The target is a helix-turn-helix transcriptional regulator from Actinomycetes. Its binding site is mostly helical, combining nonpolar and acidic side chains with residues near both ends of the chain.

Target sequence: MLRAMHAAPGRPWTLASLADTAGVSRSTLADRFVKVVGKPPLTYLKDWRMTLAADLLAESTSTVAAVAHQVGYADAFGFSTAFKRFHGVNPTECRTSCRT

The binder is a 126-residue nanobody, which begins as: QVQLQESGGGLVQPGGSLRLSCAASGFALRYRLMYWVRQAPEKGLEWVSTIWPDGKTKYYKDSVKGRFTVSRDNAKNTLYLQMNSLKPEDAAQYYCAKIDVSRGYGYPHDASGLYRGQGTQVTVSS

This is the structural model for those sequences.
Amino acid sequence: MLRAMHAAPGRPWTLASLADTAGVSRSTLADRFVKVVGKPPLTYLKDWRMTLAADLLAESTSTVAAVAHQVGYADAFGFSTAFKRFHGVNPTECRTSCRT
Amino acid sequence: QVQLQESGGGLVQPGGSLRLSCAASGFALRYRLMYWVRQAPEKGLEWVSTIWPDGKTKYYKDSVKGRFTVSRDNAKNTLYLQMNSLKPEDAAQYYCAKIDVSRGYGYPHDASGLYRGQGTQVTVSS
């Protein structure tokens, strides 16, 4: 289940689809995930998406919109807002700052 | 260009301590998921620890939990591994590493698909 999130960050995961992948109920998934990982499943997914996005911005020539799509955001504006909240800089700033 | 330079390895007695450093250049450590991995002679690459960009979310291989502490100093662009209560089985070449996006997406708790430095040798003599 954790591996599935990391392998397919752009997939529109829900608590239900994660639970189905793990073969357990949604409440069981949420309880086990917090116990083992320390975060709710969808919070962990968001954090992973933002972390991976920084690497993609710094180490590829992909546009901000393409990176947003790769990590599961429908549009660059929503992605940029979430990114800045997580990292403290917007994606364009990160492309410069993350390289230095 | 991205570079990772490990240091701080050496010879230590069982029960001793070492602090490894990883100087990063060509990228800002602050935003990145970082790893420590190790390789003993004739063994595969083994995941040791992962630290997330917040500097507080940390994961450890079970055999080192409670003895090793990963940390980072973003102002110095440096990753650390404090290793206490060292055992002969901890002897290995230790590498800091990061996601290599050209090889796909990294996996927490897994040593595969990572860009790593040259490493620093830790030897535990009995």

All structures and binding outcomes here come from computation, and none has been measured. Residues are numbered sequentially along each chain, without an antibody numbering scheme. Each variant is built on the template, meaning the best design so far.

## Variant 1

In Tyr59Ile/Tyr105Trp, the outgoing Tyr59 of CDR2 touches target Val37 and hydrogen-bonds to its backbone, while Tyr105 of CDR3 rests against target Pro9 and Leu52. Through these edits, predicted affinity rises.

Ile59 keeps only the packing. Trp105 retains its predecessor's partners, adds target Trp48 and hydrogen-bonds to the backbone of target His6. The larger ring probably covers this nonpolar patch better, although either edit could be responsible. Both enter the template.

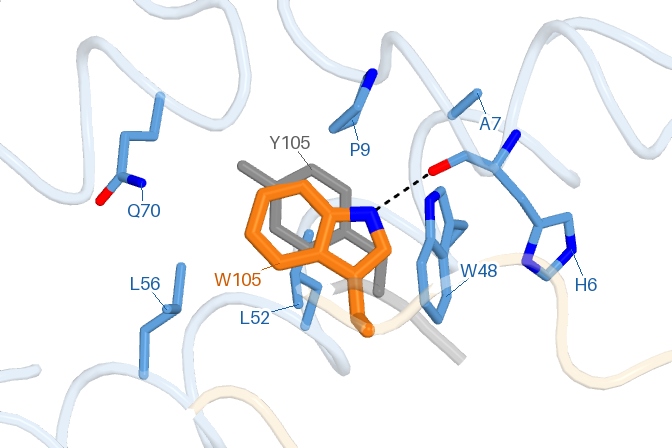
Tyr105Trp, with the old side chain gray, the new one orange, and target residues including His6, Pro9, Trp48 and Leu52 blue. Dashes in these pictures mark polar contacts in a single prediction; the discussion ignores those that don't recur across predictions.

## Variant 2

Trp52Glu/Asp110Tyr replaces a CDR2 ring lying against target Tyr44 and a CDR3 acid paired with target Arg3. The substitutions are about neutral for predicted affinity.

Glu52 forms a salt bridge with target Lys39 but approaches the like-charged Asp47, and Tyr110 hydrogen-bonds to target His6. Gains and losses plausibly cancel, and the template stands.

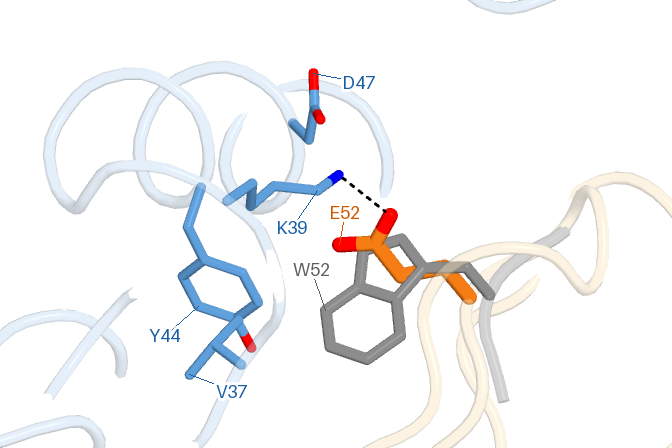
Trp52Glu beside target Lys39, Tyr44 and Asp47.

## Variant 3

Tyr31Val/Arg32Leu alters CDR1. Tyr31 lies against target His87, Ser97 and Cys98, while Arg32 forms salt bridges with target Asp55 and Glu59 and hydrogen-bonds to the Cys98 backbone. Under these edits, predicted binding is far worse.

The binder cannot be placed reliably, so its new contacts are unknown. Small nonpolar side chains presumably replace neither the ring's breadth nor the arginine's charge.

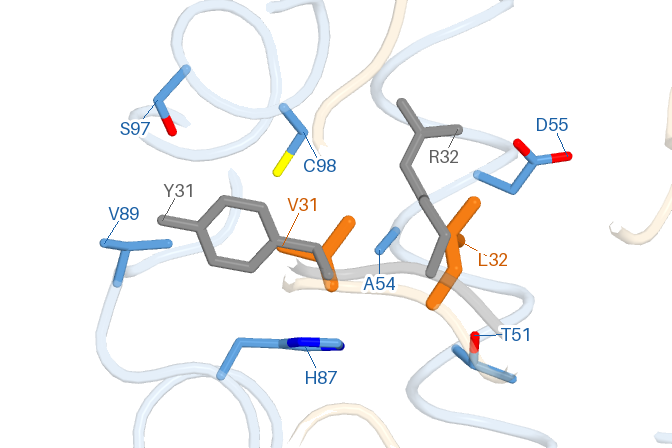
Tyr31Val/Arg32Leu near target Asp55, His87 and Cys98.

## Variant 4

Asp100Ser/His109Phe changes CDR3, where Asp100 has no stable partner and His109 only grazes target Leu2, His6 and Tyr44. It would seem that the pair leaves modelled affinity higher.

Phe109 settles against target Met1 and Val36, and Ser100 brushes target Glu59. Added hydrophobic packing may help, as may removing a negative charge near an acidic surface. Both edits are carried forward.

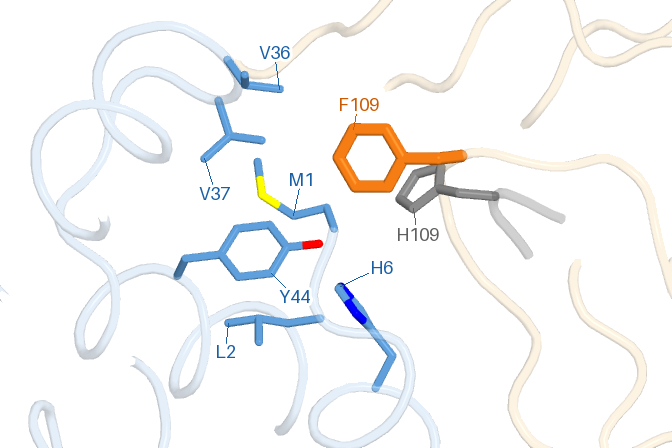
His109Phe among target Met1, His6, Val36 and Tyr44.

## Variant 5

In Ala28Ser/Pro108Leu, the original CDR1 alanine meets target Cys98 through packing and a backbone hydrogen bond, and the CDR3 proline touches target His6 and Trp48. In silico, affinity declines steeply relative to the template.

Ser28 loses the bond and only skims the target's tail, while Leu108 contacts target Leu2, His6 and Tyr44. A loosened CDR1 or the loss of proline's rigidity could explain the decline.

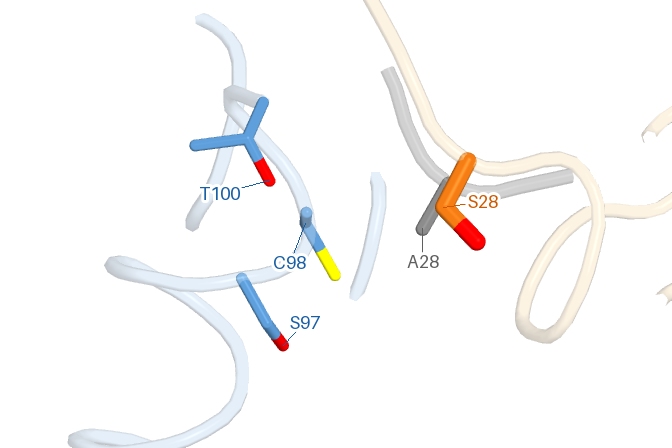
Ala28Ser beside target Ser97, Cys98 and Thr100.

## Variant 6

Lys56Asn/Trp105Tyr alters a CDR2 lysine with no lasting contact and restores the starting residue at 105. In the template, Trp105 touches target Ala7, Pro9, Leu52 and Leu56 and hydrogen-bonds to the Ala7 backbone. With these edits, predicted affinity falls.

Asn56 also lacks a partner. Tyr105 gains a hydrogen bond to target Gln70 but gives up Leu56 and the backbone bond, suggesting again that tryptophan fits better.

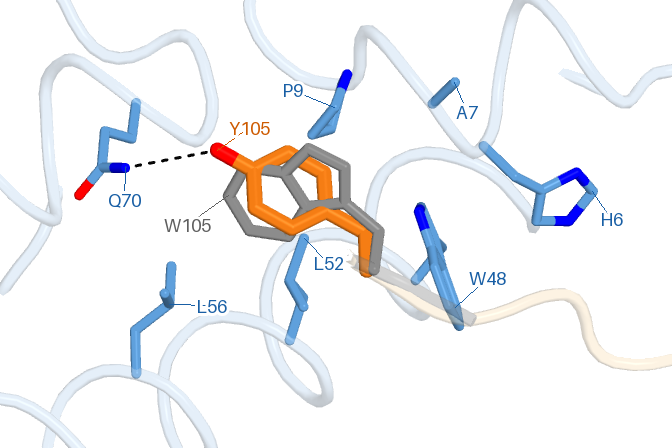
Trp105Tyr among target Ala7, Pro9, Leu52, Leu56 and Gln70.

## Variant 7

Phe27Thr/Tyr31Asn removes two CDR1 rings. Phe27 pairs backbone to backbone with target Arg99, and Tyr31 covers target His87, Val89, Ser97 and Cys98. The substitutions reduce predicted affinity.

Thr27 bonds to the backbone of target Cys98 instead. Asn31 hydrogen-bonds to target His87 and touches Cys94 and Cys98, but leaves Val89 and Ser97. The new polar contacts apparently fail to repay what is lost.

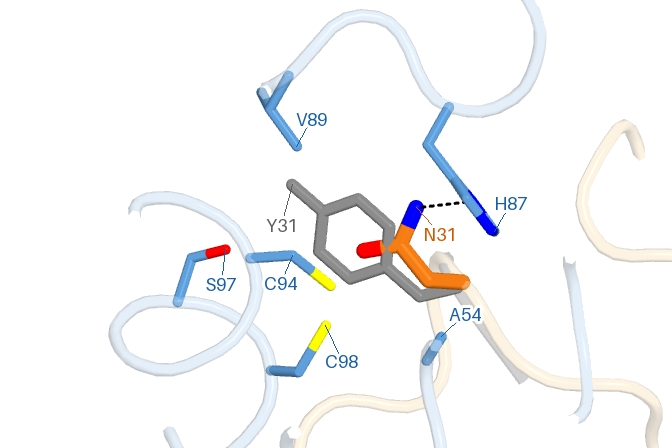
Tyr31Asn near target His87, Val89, Cys94 and Cys98.

## Variant 8

Val101Glu/Tyr107Gly lies in CDR3. Val101 sits against target Asp55, Leu56 and Glu59, while Tyr107 touches target Met1, Arg3 and His6 and bonds to the Met1 backbone. Under these edits, computed binding is much worse.

No dependable model of the complex emerges. Glutamate would probably be repelled by the target's two acids, and glycine may also slacken the loop.

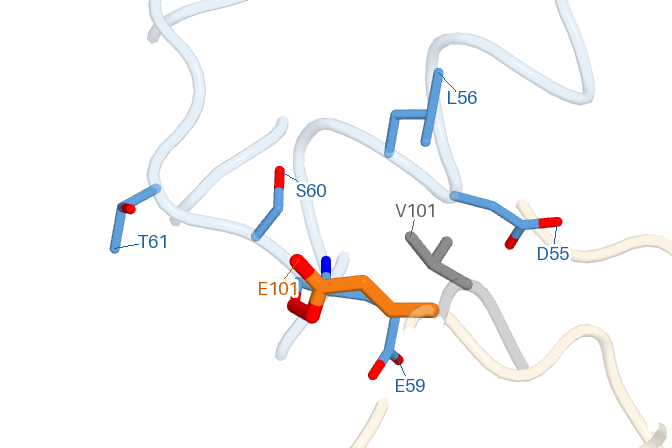
Val101Glu beside target Asp55, Leu56 and Glu59.

## Variant 9

Gly26Glu/Pro53Gln replaces a CDR1 glycine that skims target Arg99 and Thr100 and a CDR2 proline resting on target Thr51 and Phe86. The edits appear to leave predicted affinity higher.

Gln53 keeps the Phe86 contact and hydrogen-bonds to Thr51, whereas Glu26 scarcely reaches Arg99. Pairing an amide with the target's hydroxyl may supply the gain, despite some contacts lost elsewhere, but neither edit is tested alone. Both join the template.

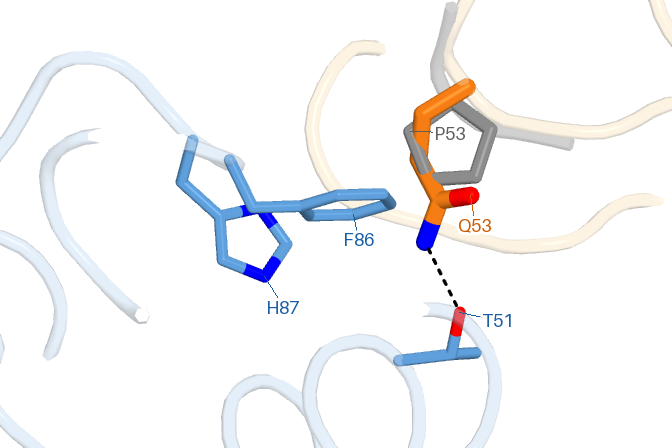
Pro53Gln with target Thr51, Phe86 and His87.

## Variant 10

Arg32Ser/Ser100Ala changes the arginine bridging target Asp55 and Glu59 and the serine at the edge of Glu59. In silico, affinity drops far below the template's.

Neither new residue holds a contact, and binder Lys98 also loses its salt bridge to target Glu59. Since Ser100 touches so little, the likelier cause is removing positive charge from this acidic patch.

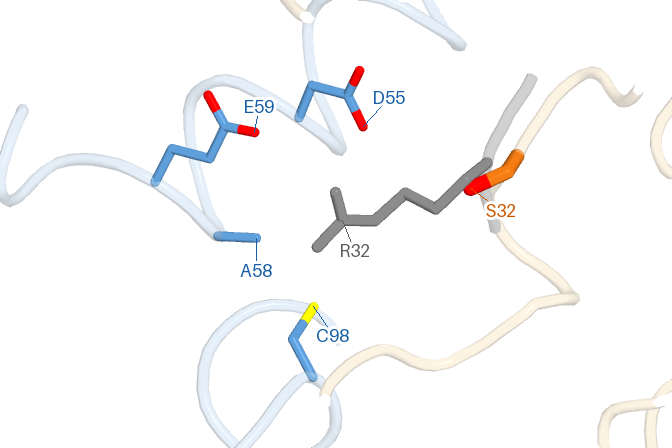
Arg32Ser near target Asp55, Glu59 and Cys98.

## Variant 11

Val101Ala/Trp105Leu edits two CDR3 residues that share target Leu56. Val101 also meets target Asp55 and Glu59, and Trp105 spans target Ala7, Pro9, Leu52 and Gln70. With the binder so modified, predicted affinity falls sharply.

Ala101 loses Glu59, and Leu105 merely grazes target His6. Both replacements are nonpolar, which suggests that size and shape matter here as well as hydrophobicity.

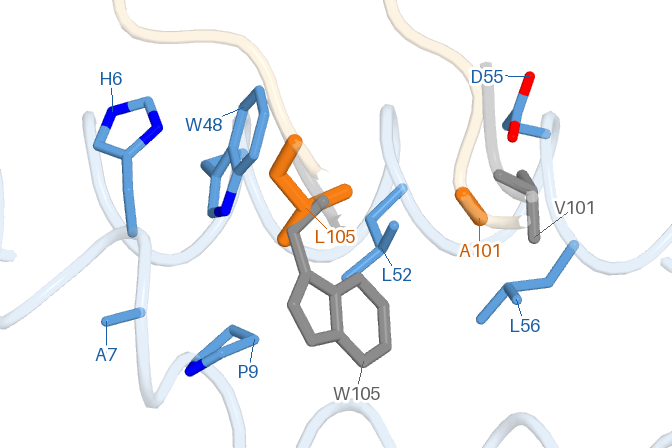
Val101Ala/Trp105Leu among target His6, Pro9, Leu52, Asp55 and Leu56.

## Variant 12

Gln53Thr/Val101Lys exchanges the glutamine bonded to target Thr51 and the valine seated on target Asp55, Leu56 and Glu59. The substitutions greatly reduce predicted affinity.

Thr53 loses the hydrogen bond and hardly reaches target Phe86. Lys101 makes only glancing contact despite its complementary charge, so this position may need compact packing more than electrostatic attraction.

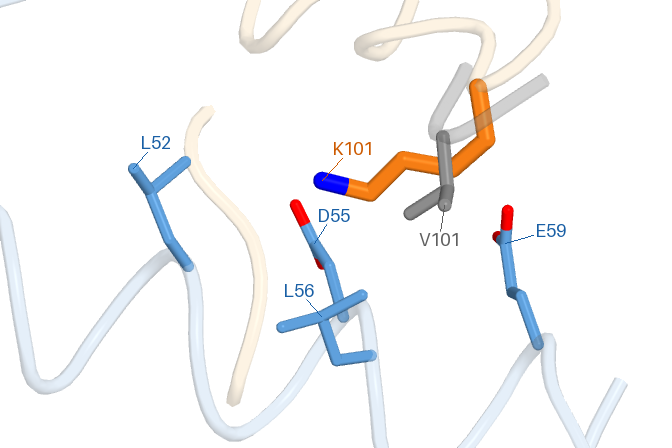
Val101Lys beside target Leu52, Asp55, Leu56 and Glu59.

## Variant 13

Val101Asn/Trp105Ala again changes the valine on target Asp55, Leu56 and Glu59 and the tryptophan over target Pro9 and Leu52. Under this pair, modelled binding is far worse.

Both new residues touch the target only faintly, and binder Ile99 loses target Trp48. A polar amide and a lone methyl group probably leave the nonpolar surface poorly covered.

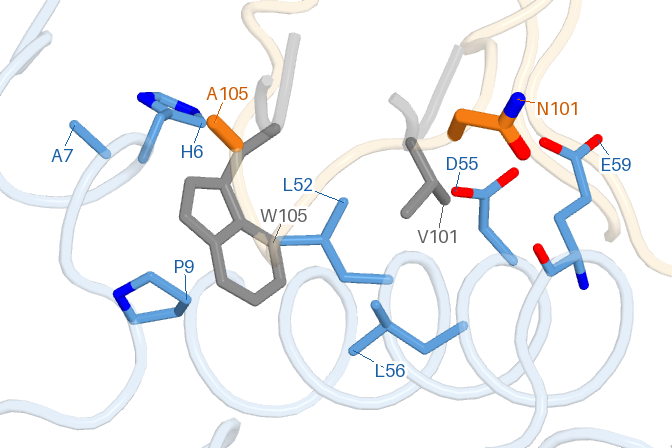
Val101Asn/Trp105Ala near target His6, Leu52, Asp55 and Glu59.

## Variant 14

Tyr31Asn/Lys58Ala replaces the ring covering target His87, Val89, Ser97 and Cys98, along with a CDR2 lysine that just reaches target Val36. It would seem that these edits leave predicted affinity much lower.

The modelled complex is too uncertain to yield contacts. Every variant lacking Tyr31 has fared worse, which implicates the ring, although each carries a second edit.

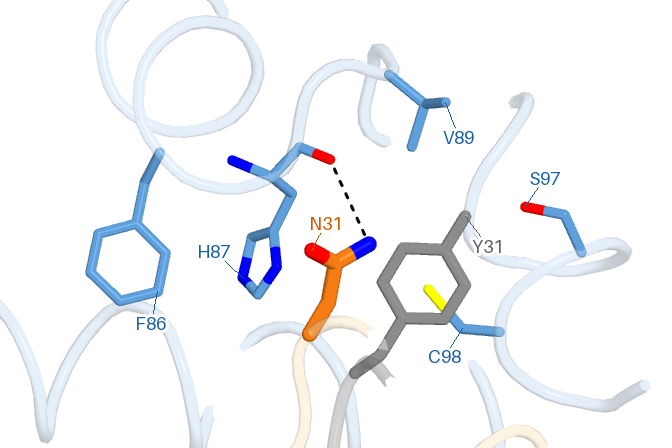
Tyr31Asn beside target His87, Val89, Ser97 and Cys98.

## Variant 15

In Leu29Met/Tyr107Asn, the CDR1 leucine has no regular partner, while the tyrosine lies along target Met1, Arg3 and His6 and bonds to the Met1 backbone. In silico, affinity improves over the template.

Met29 remains unengaged, and Asn107 keeps only target His6. Binder Arg32 and Ile99 gain packing against target Asp55, and binder Ala28 against target Thr100, but Trp105 loses target Ala7 and Leu56. These mixed changes do not clearly explain the gain. Both edits are retained.

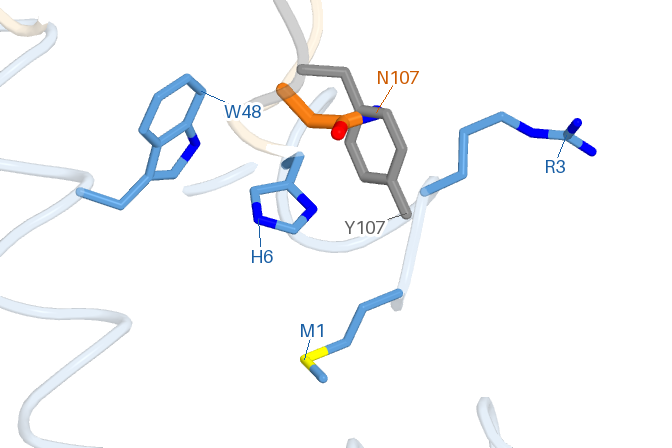
Tyr107Asn with target Met1, Arg3, His6 and Trp48.

## Variant 16

Thr57Val/Lys98Thr alters a CDR2 threonine touching target Lys39 and the CDR3 lysine paired with target Glu59. Through these edits, expected affinity falls a long way.

Val57 adds target Val37, but Thr98 finds no partner, and binder Arg32 loses its bond to the backbone of target Cys98. Extra packing seems unable to replace the salt bridge.

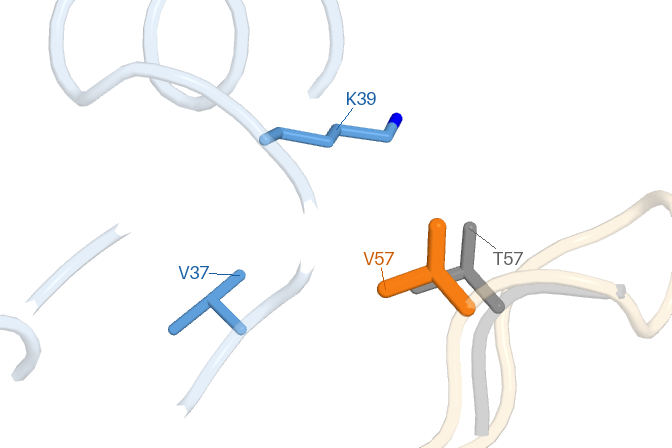
Thr57Val beside target Val37 and Lys39.

## Variant 17

Phe27Asp/Trp52Asp puts acids in place of Phe27, whose backbone pairs with target Arg99, and Trp52, which leans on target Tyr44. The substitutions strongly reduce predicted affinity.

Asp27 bonds to target Thr100 instead, and binder Ala28 loses its hold on the target's tail. Asp52 pairs with target Lys39 near Asp47, much as glutamate does in the neutral Variant 2, so disruption of CDR1 is the likelier cause.

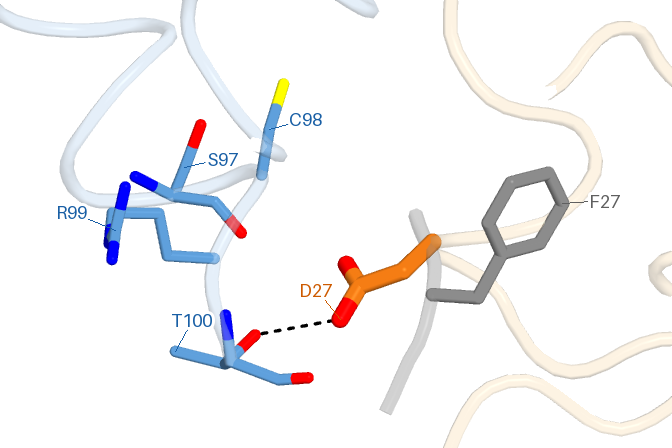
Phe27Asp near target Cys98, Arg99 and Thr100.

## The resulting design

The best design is Variant 15, which carries Gly26Glu/Leu29Met/Pro53Gln/Tyr59Ile/Asp100Ser/Tyr105Trp/Tyr107Asn/His109Phe. It is predicted to bind far better than the starting nanobody, and its interface is modelled with confidence.

Final sequence: QVQLQESGGGLVQPGGSLRLSCAASEFAMRYRLMYWVRQAPEKGLEWVSTIWQDGKTKIYKDSVKGRFTVSRDNAKNTLYLQMNSLKPEDAAQYYCAKISVSRGWGNPFDASGLYRGQGTQVTVSS

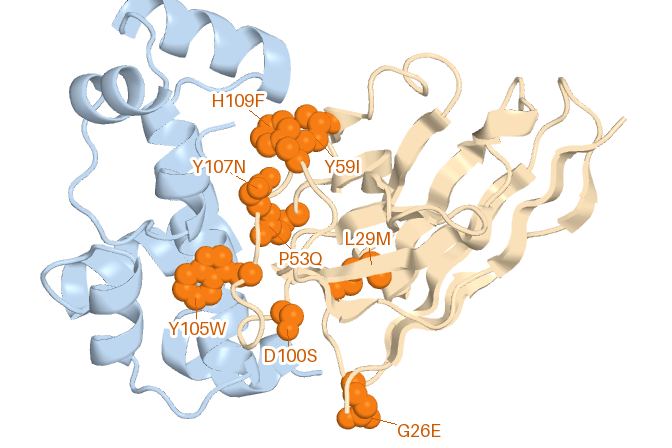
The final complex, with the target pale blue, the binder pale orange and side chains that differ from the start as orange spheres.

## What the target favors

Because the edits come in pairs, preferences at single positions are inferences. The predictions favor positive charge at binder Arg32 and Lys98, facing target Asp55 and Glu59, with a compact valine at 101 packed alongside. They also favor broad rings: Trp105 over target Pro9, Trp48 and Leu52, and Tyr31 against target His87, Val89 and Cys98. Binder Phe27 and Ala28 hold the target's tail through backbone hydrogen bonds.

Around this core, the better designs place a hydrogen-bonding Gln53 at target Thr51, and nonpolar Ile59 and Phe109 at target Val36. Binder positions 52 and 107 can apparently do without their rings. The predictions argue against removing either positive charge, shrinking Tyr31 or Trp105, making position 101 smaller, polar or charged, and disturbing the backbone pairing of CDR1.